Biochemist: The target is a DUF3850 domain-containing protein: MKFNCDLEKGDVIIFTYTNYKGRTLVRKAIIEGFFFGANEYHPEYQVFIKGYDLDKMSERTYAVKDIEEVKVVRKISKM

The starting minibinder is: DAQGMLDHAEALLDSGDPRLAGEIVYILAVIEEYMYPYLSDGQKRMFARLSARLDARLREIMAPHKERKRRREARGEPDESLRNND

Structural biologist: Every structure and outcome here is computed, not measured.

Biochemist: Round one gives the binder Glu23Leu and Lys66Trp. Glu23 grazes target Lys28, while Lys66 rests against target Met79 and hydrogen-bonds to its backbone. Would the binder hold more firmly?

Structural biologist: No, about as firmly, by prediction, so the starting design remains the baseline. Leu23 stays peripheral. Trp66 lies against target Ile76, Ser77 and Lys78, perhaps offsetting the lost Met79 contacts.

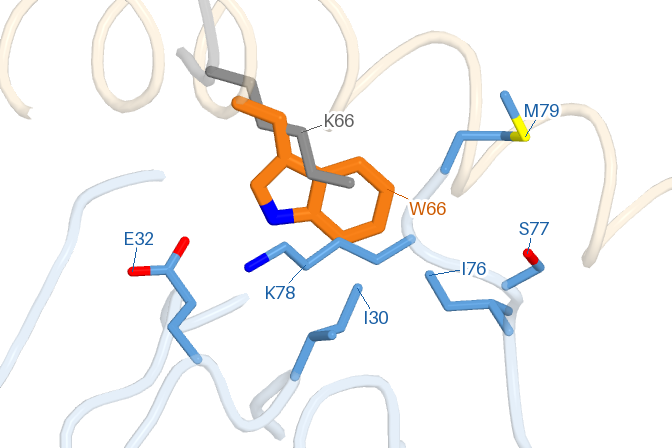
Lys66Trp near target Ile76, Ser77, Lys78 and Met79, with the old side chain gray, the new orange and target residues blue. Dashes in these pictures mark polar contacts in a single prediction; the text follows the consensus of the predictions, so the two can differ.

Biochemist: Next come Leu58Glu and Arg59Leu, in helix 3. Leu58 touches target Ile30, Leu54 and Ile76; Arg59 touches target Ile76 and Met79. Would this variant outcompete the baseline?

Structural biologist: No, it is predicted to lose badly. Glu58 keeps target Ile30 and pairs with Arg74, while Leu59 keeps only Ile76. Putting a charge on a hydrophobic patch is probably costly, though neither substitution is isolated.

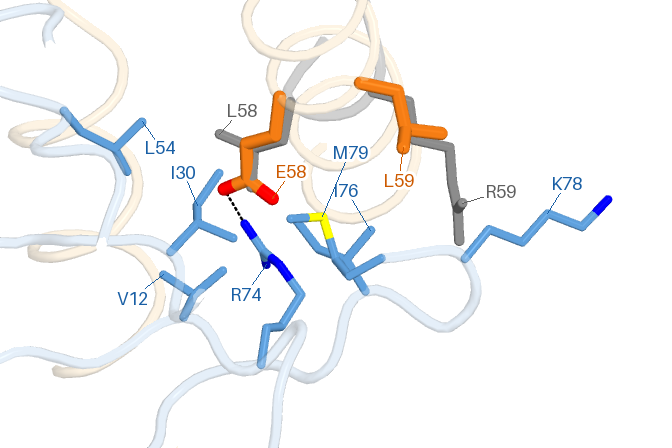
Leu58Glu and Arg59Leu near target Ile30, Leu54, Arg74 and Ile76.

Biochemist: If Arg59Asn alone replaces that arginine beside target Ile76 and Met79, does binding suffer?

Structural biologist: No, predicted binding holds steady. Asn59 only skims target Ile76 and Lys78, so the arginine's contacts look dispensable. That points toward Leu58Glu as the previous round's problem.

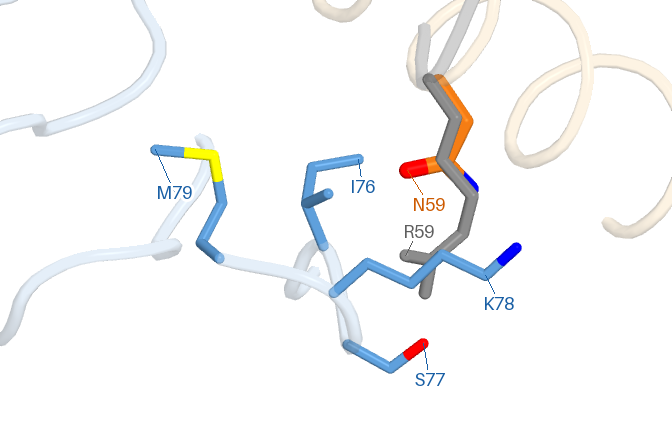
Arg59Asn near target Ile76, Lys78 and Met79.

Biochemist: Take Gly22Met with Asp86Trp. Gly22, in helix 2, grazes target Lys28, Leu54 and Asp55. Terminal Asp86 touches target Tyr17, bonds to Tyr20's backbone and forms a salt bridge with Arg27. Does the grip change?

Structural biologist: Yes, the modelled grip weakens greatly. Trp86 trades those contacts for target Asn19. Met22 reaches target Val12, Ile14, Lys28 and Leu54, while binder Val25 leaves Val12 and Ile14. Methionine may crowd its helix out of position, but either substitution could contribute.

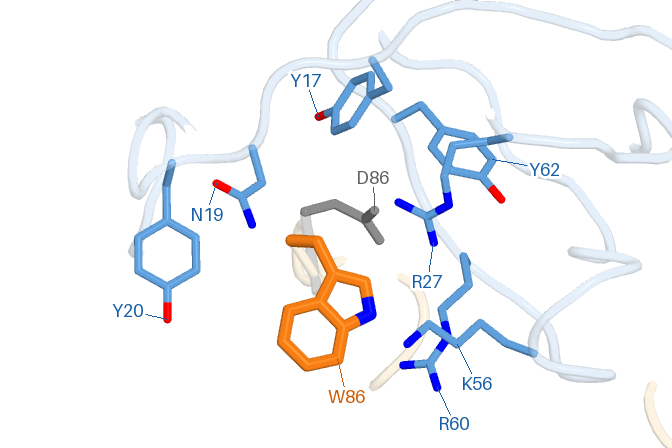
Asp86Trp near target Tyr17, Asn19, Tyr20 and Arg27.

Biochemist: Would Asp86Phe alone, at that same contact with target Tyr17, Tyr20 and Arg27, be preferred over the baseline?

Structural biologist: No, neither is predicted to bind better. Phe86 settles against target Tyr20 and Tyr41, so aromatic packing may compensate for the salt bridge.

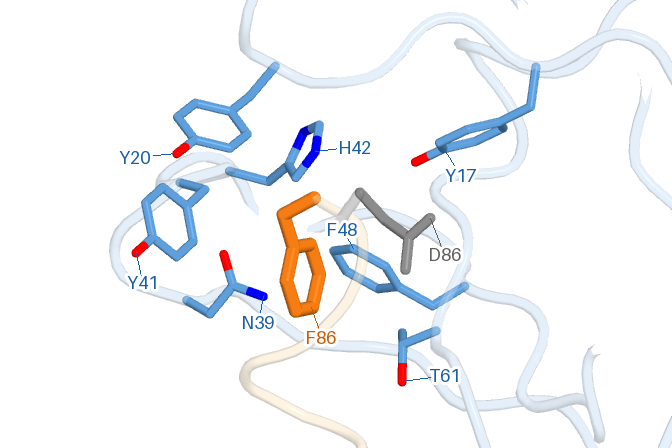
Asp86Phe near target Tyr17, Tyr20 and Tyr41.

Biochemist: Now Arg19Ser and Glu77Leu. Arg19 brushes target Leu54 and Met57; Glu77, in a loop, has no lasting contact. Would the hold be firmer?

Structural biologist: Yes, firmer in the prediction, and both enter the baseline. Ser19 brushes the same residues and Leu77 still has no stable partner, so the contacts don't explain the gain.

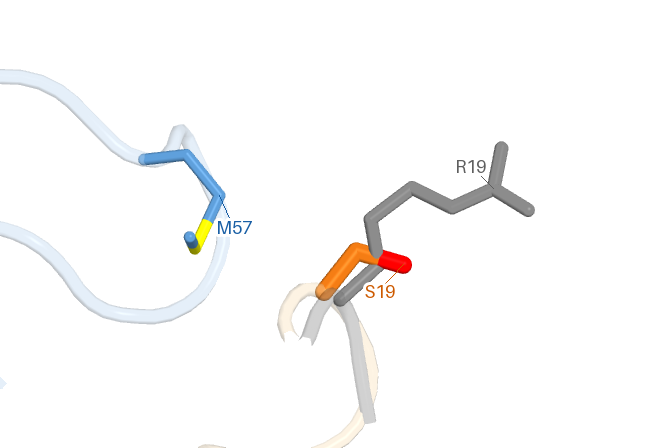
Arg19Ser near target Met57.

Biochemist: Ile31Val changes a helix 2 residue with no consistent target contact. Would it beat the new baseline?

Structural biologist: Plausibly not; they look evenly matched in the model. Val31 also stays off the interface, where one methyl group apparently matters little.

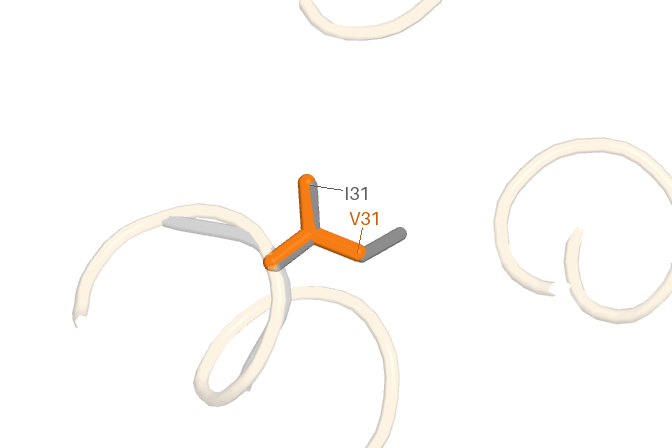
Ile31Val, with no target residue close enough to draw.

Biochemist: Consider His65Phe and Asn84Trp. His65 hydrogen-bonds to target Glu32 and lies against Tyr52 and Glu59. Asn84 bonds to the backbone of target Glu59 and touches Arg60. Would binding suffer?

Structural biologist: Yes, predicted binding suffers. Phe65 retains the packing but cannot make the hydrogen bond, and Trp84 shifts to target Thr61. Losing either polar anchor could be responsible.

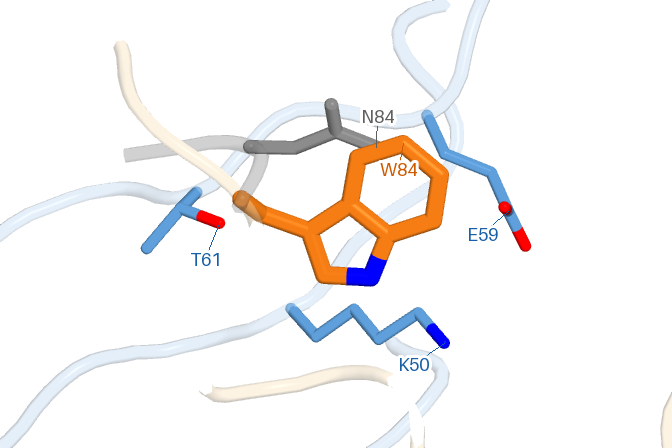
Asn84Trp near target Lys50, Glu59 and Thr61, with the old binder laid onto the new pose.

Biochemist: With Gly4Ala and Pro18Lys, does it hold any differently? Gly4 has no regular target contact, and Pro18 just grazes target Met57.

Structural biologist: Not really; the computed hold is the same. Ala4 gains no partner and Lys18 remains at the edge of target Met57, so the interface is essentially unchanged.

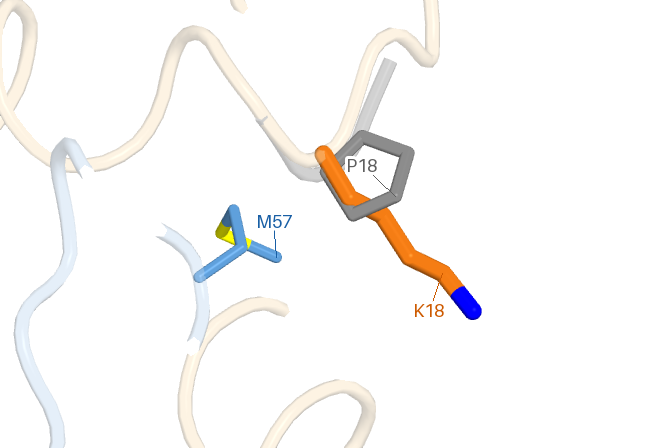
Pro18Lys near target Met57.

Biochemist: In the binder's tail, Asn85 hydrogen-bonds to target Asn39 and rests on Tyr41. Would Asn85Gln be preferred?

Structural biologist: Yes, it is predicted to bind better and joins the baseline. Gln85 gives up the hydrogen bond but lies against target Tyr20 and Tyr41, while binder Asp86 gains packing on target Arg60. The extra methylene may seat the tail better.

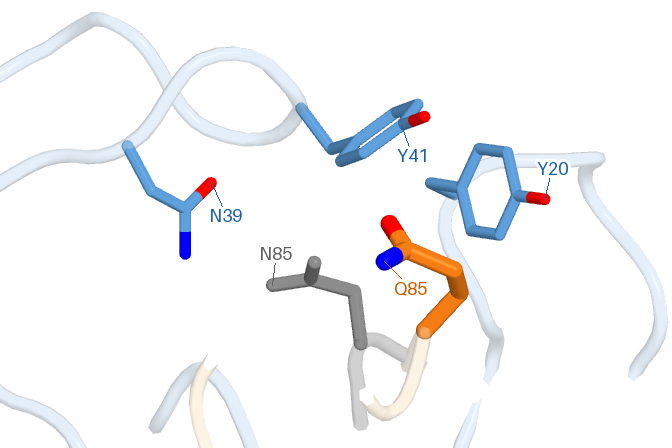
Asn85Gln near target Tyr20, Asn39 and Tyr41.

Biochemist: Then Ala29Leu and Asp86Pro. Ala29 sits against target Val73. Asp86 now has backbone bonds involving target Tyr17 and His42, packing on Tyr17, Arg60 and Tyr62, and salt bridges with Arg27 and Arg60. Would these hold more firmly?

Structural biologist: No, far less firmly, by prediction. Pro86, lacking both a charged side chain and a backbone NH, only skims the target. Leu29 adds target Ile14 and Lys71, but binder Ser51 loses its bond to target Arg74. A loosened tail, a crowded helix or both may be responsible.

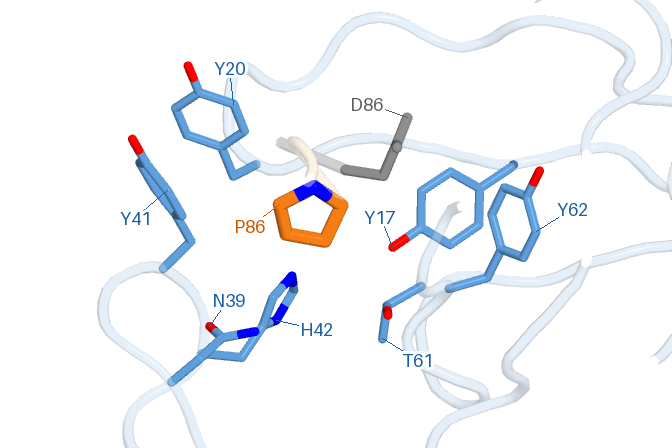
Asp86Pro near target Tyr17, Tyr20, His42 and Tyr62.

Biochemist: Would Gly22Met with Leu58Gln outcompete the baseline? Gly22 skirts target Lys28, Leu54 and Asp55, and Leu58 covers target Ile30, Leu54 and Ile76.

Structural biologist: No, it is predicted to lose heavily, and the binder cannot be placed reliably enough to read contacts. Both substitutions echo earlier setbacks, suggesting that position 22 needs to stay small, position 58 nonpolar, or both.

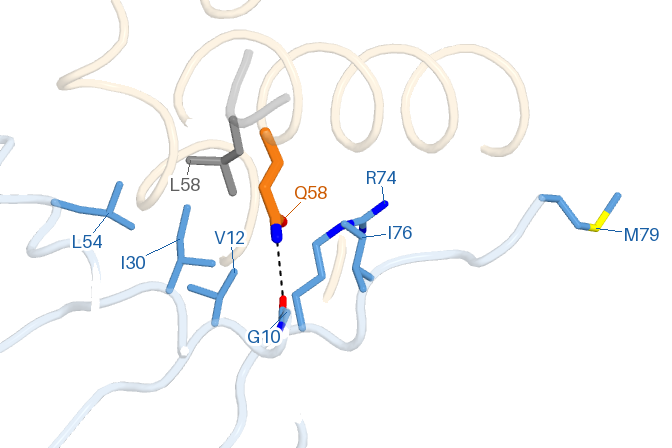
Leu58Gln near target Ile30, Leu54 and Ile76.

Biochemist: What about Arg59Glu and Pro64Ala? Arg59 currently touches target Ile76 and Met79 and bonds to Ser77's backbone; Pro64 has no persistent contact. Would binding suffer?

Structural biologist: No, predicted binding improves, and both are carried forward. Binder Glu59 lies against target Lys78, and binder His65 gains a hydrogen bond to the target's Glu59. Ala64 has no stable partner. An acid may suit the nearby lysine, and removing proline may steady helix 3, but the effects can't be separated.

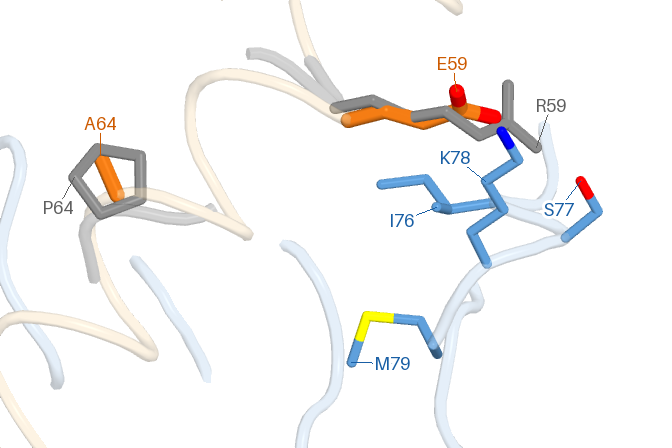
Arg59Glu and Pro64Ala, with target Ile76, Ser77, Lys78 and Met79.

Biochemist: Do Lys66His and Asp79Ser alter the grip? Lys66 bonds to the backbone of target Met79. Binder Asp79 pairs with target Lys50 but sits near the like-charged target Glu59.

Structural biologist: Not really, according to the model. His66 bonds to target Glu32 instead. Ser79 sheds both an attraction and a repulsion, which may cancel.

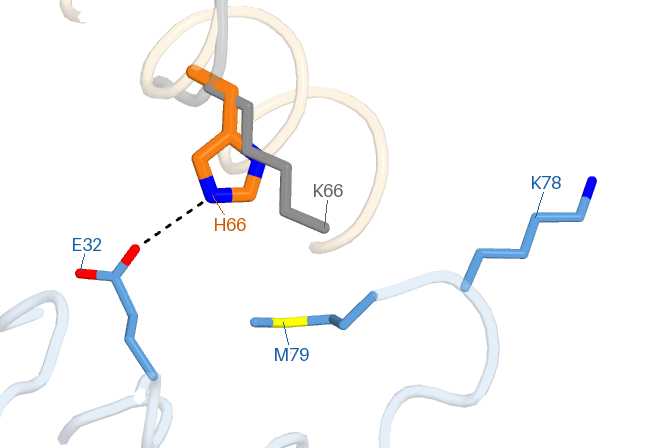
Lys66His near target Glu32, Lys78 and Met79.

Biochemist: Would Glu33Asp with Met62Leu be preferred? Glu33 forms a salt bridge with target Lys71, and Met62 touches target Ile30, Glu32, Tyr52 and Met79.

Structural biologist: No, predicted binding is comparable. Asp33 keeps the bridge, and Leu62 meets target Ile30, Ile76 and Met79. Preserving charge and hydrophobicity seems sufficient here.

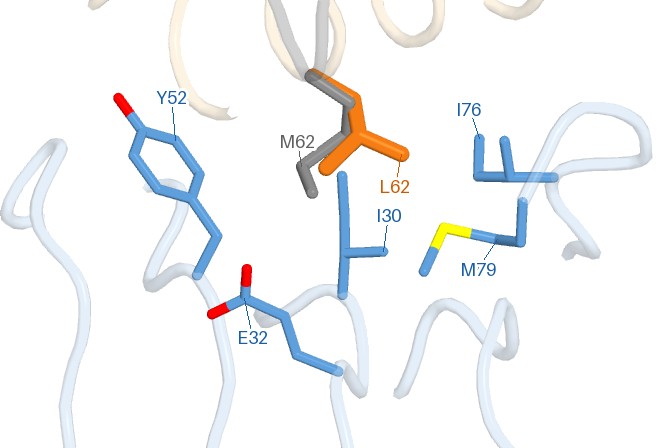
Met62Leu near target Ile30, Tyr52, Ile76 and Met79.

Biochemist: Would Asp55Tyr with Asn84Trp hold more firmly? Asp55 forms a salt bridge with target Arg74; Asn84 bonds to the backbone of target Glu59 and touches Arg60.

Structural biologist: No, the predicted hold is much weaker. Tyr55 bonds to the backbone of target Arg74 and touches Lys75, but the bridge disappears, as do the Arg74 contacts of binder Ser51 and Leu54. Trp84 spreads over target Asn39, Tyr41, His42, Phe48 and Thr61. Disruption around Arg74 may outweigh that packing, though Trp84 also featured in an earlier loss.

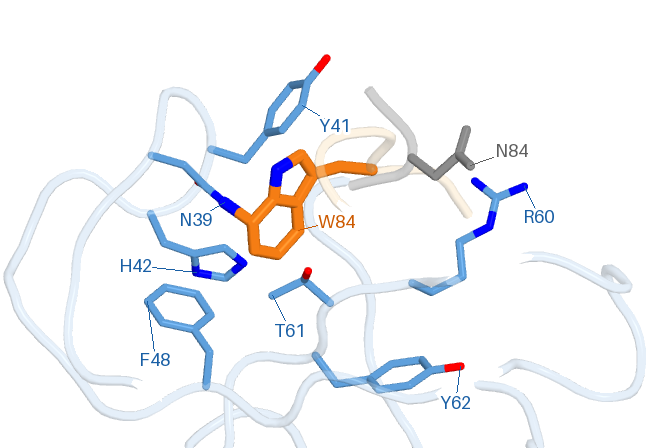
Asn84Trp near target Asn39, Tyr41, His42, Phe48 and Thr61.

Biochemist: Which design comes out best?

Structural biologist: The one carrying Arg19Ser, Arg59Glu, Pro64Ala, Glu77Leu and Asn85Gln. It is predicted to bind far better than the start, with a confidently modelled interface: DAQGMLDHAEALLDSGDPSLAGEIVYILAVIEEYMYPYLSDGQKRMFARLSARLDARLEEIMAAHKERKRRREARGLPDESLRNQD

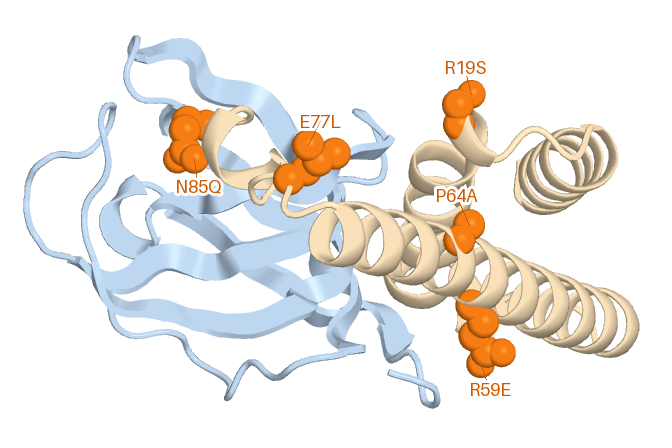
The whole final complex, target pale blue and binder pale orange, with side chains that differ from the start as orange spheres.

Biochemist: So what does this target want from a binder?

Structural biologist: The predictions favor nonpolar side chains along its exposed strands: binder Val25 on target Val12 and Ile14, Ala29 on Val73, Leu58 on Leu54 and Ile76, Ile61 on Tyr52, and methionine or leucine at binder position 62 on Ile30.

Around these, they favor acids at binder positions 33 and 55 for target Lys71 and Arg74, His65 bonding to target Glu32 and Glu59, and binder Glu59 beside target Lys78, together with Ala64. In the tail, they favor Asn84 on the target's backbone, Gln85 on target Tyr41, and Asp86 against target Arg27 and Arg60, although phenylalanine is tolerated there in an earlier baseline.

They argue against polar residues at binder position 58, bulk at 22 or 29, aromatics at 55 or 84, phenylalanine at 65, and proline or tryptophan at 86. Each of those warnings rests on paired substitutions, so individual blame remains uncertain.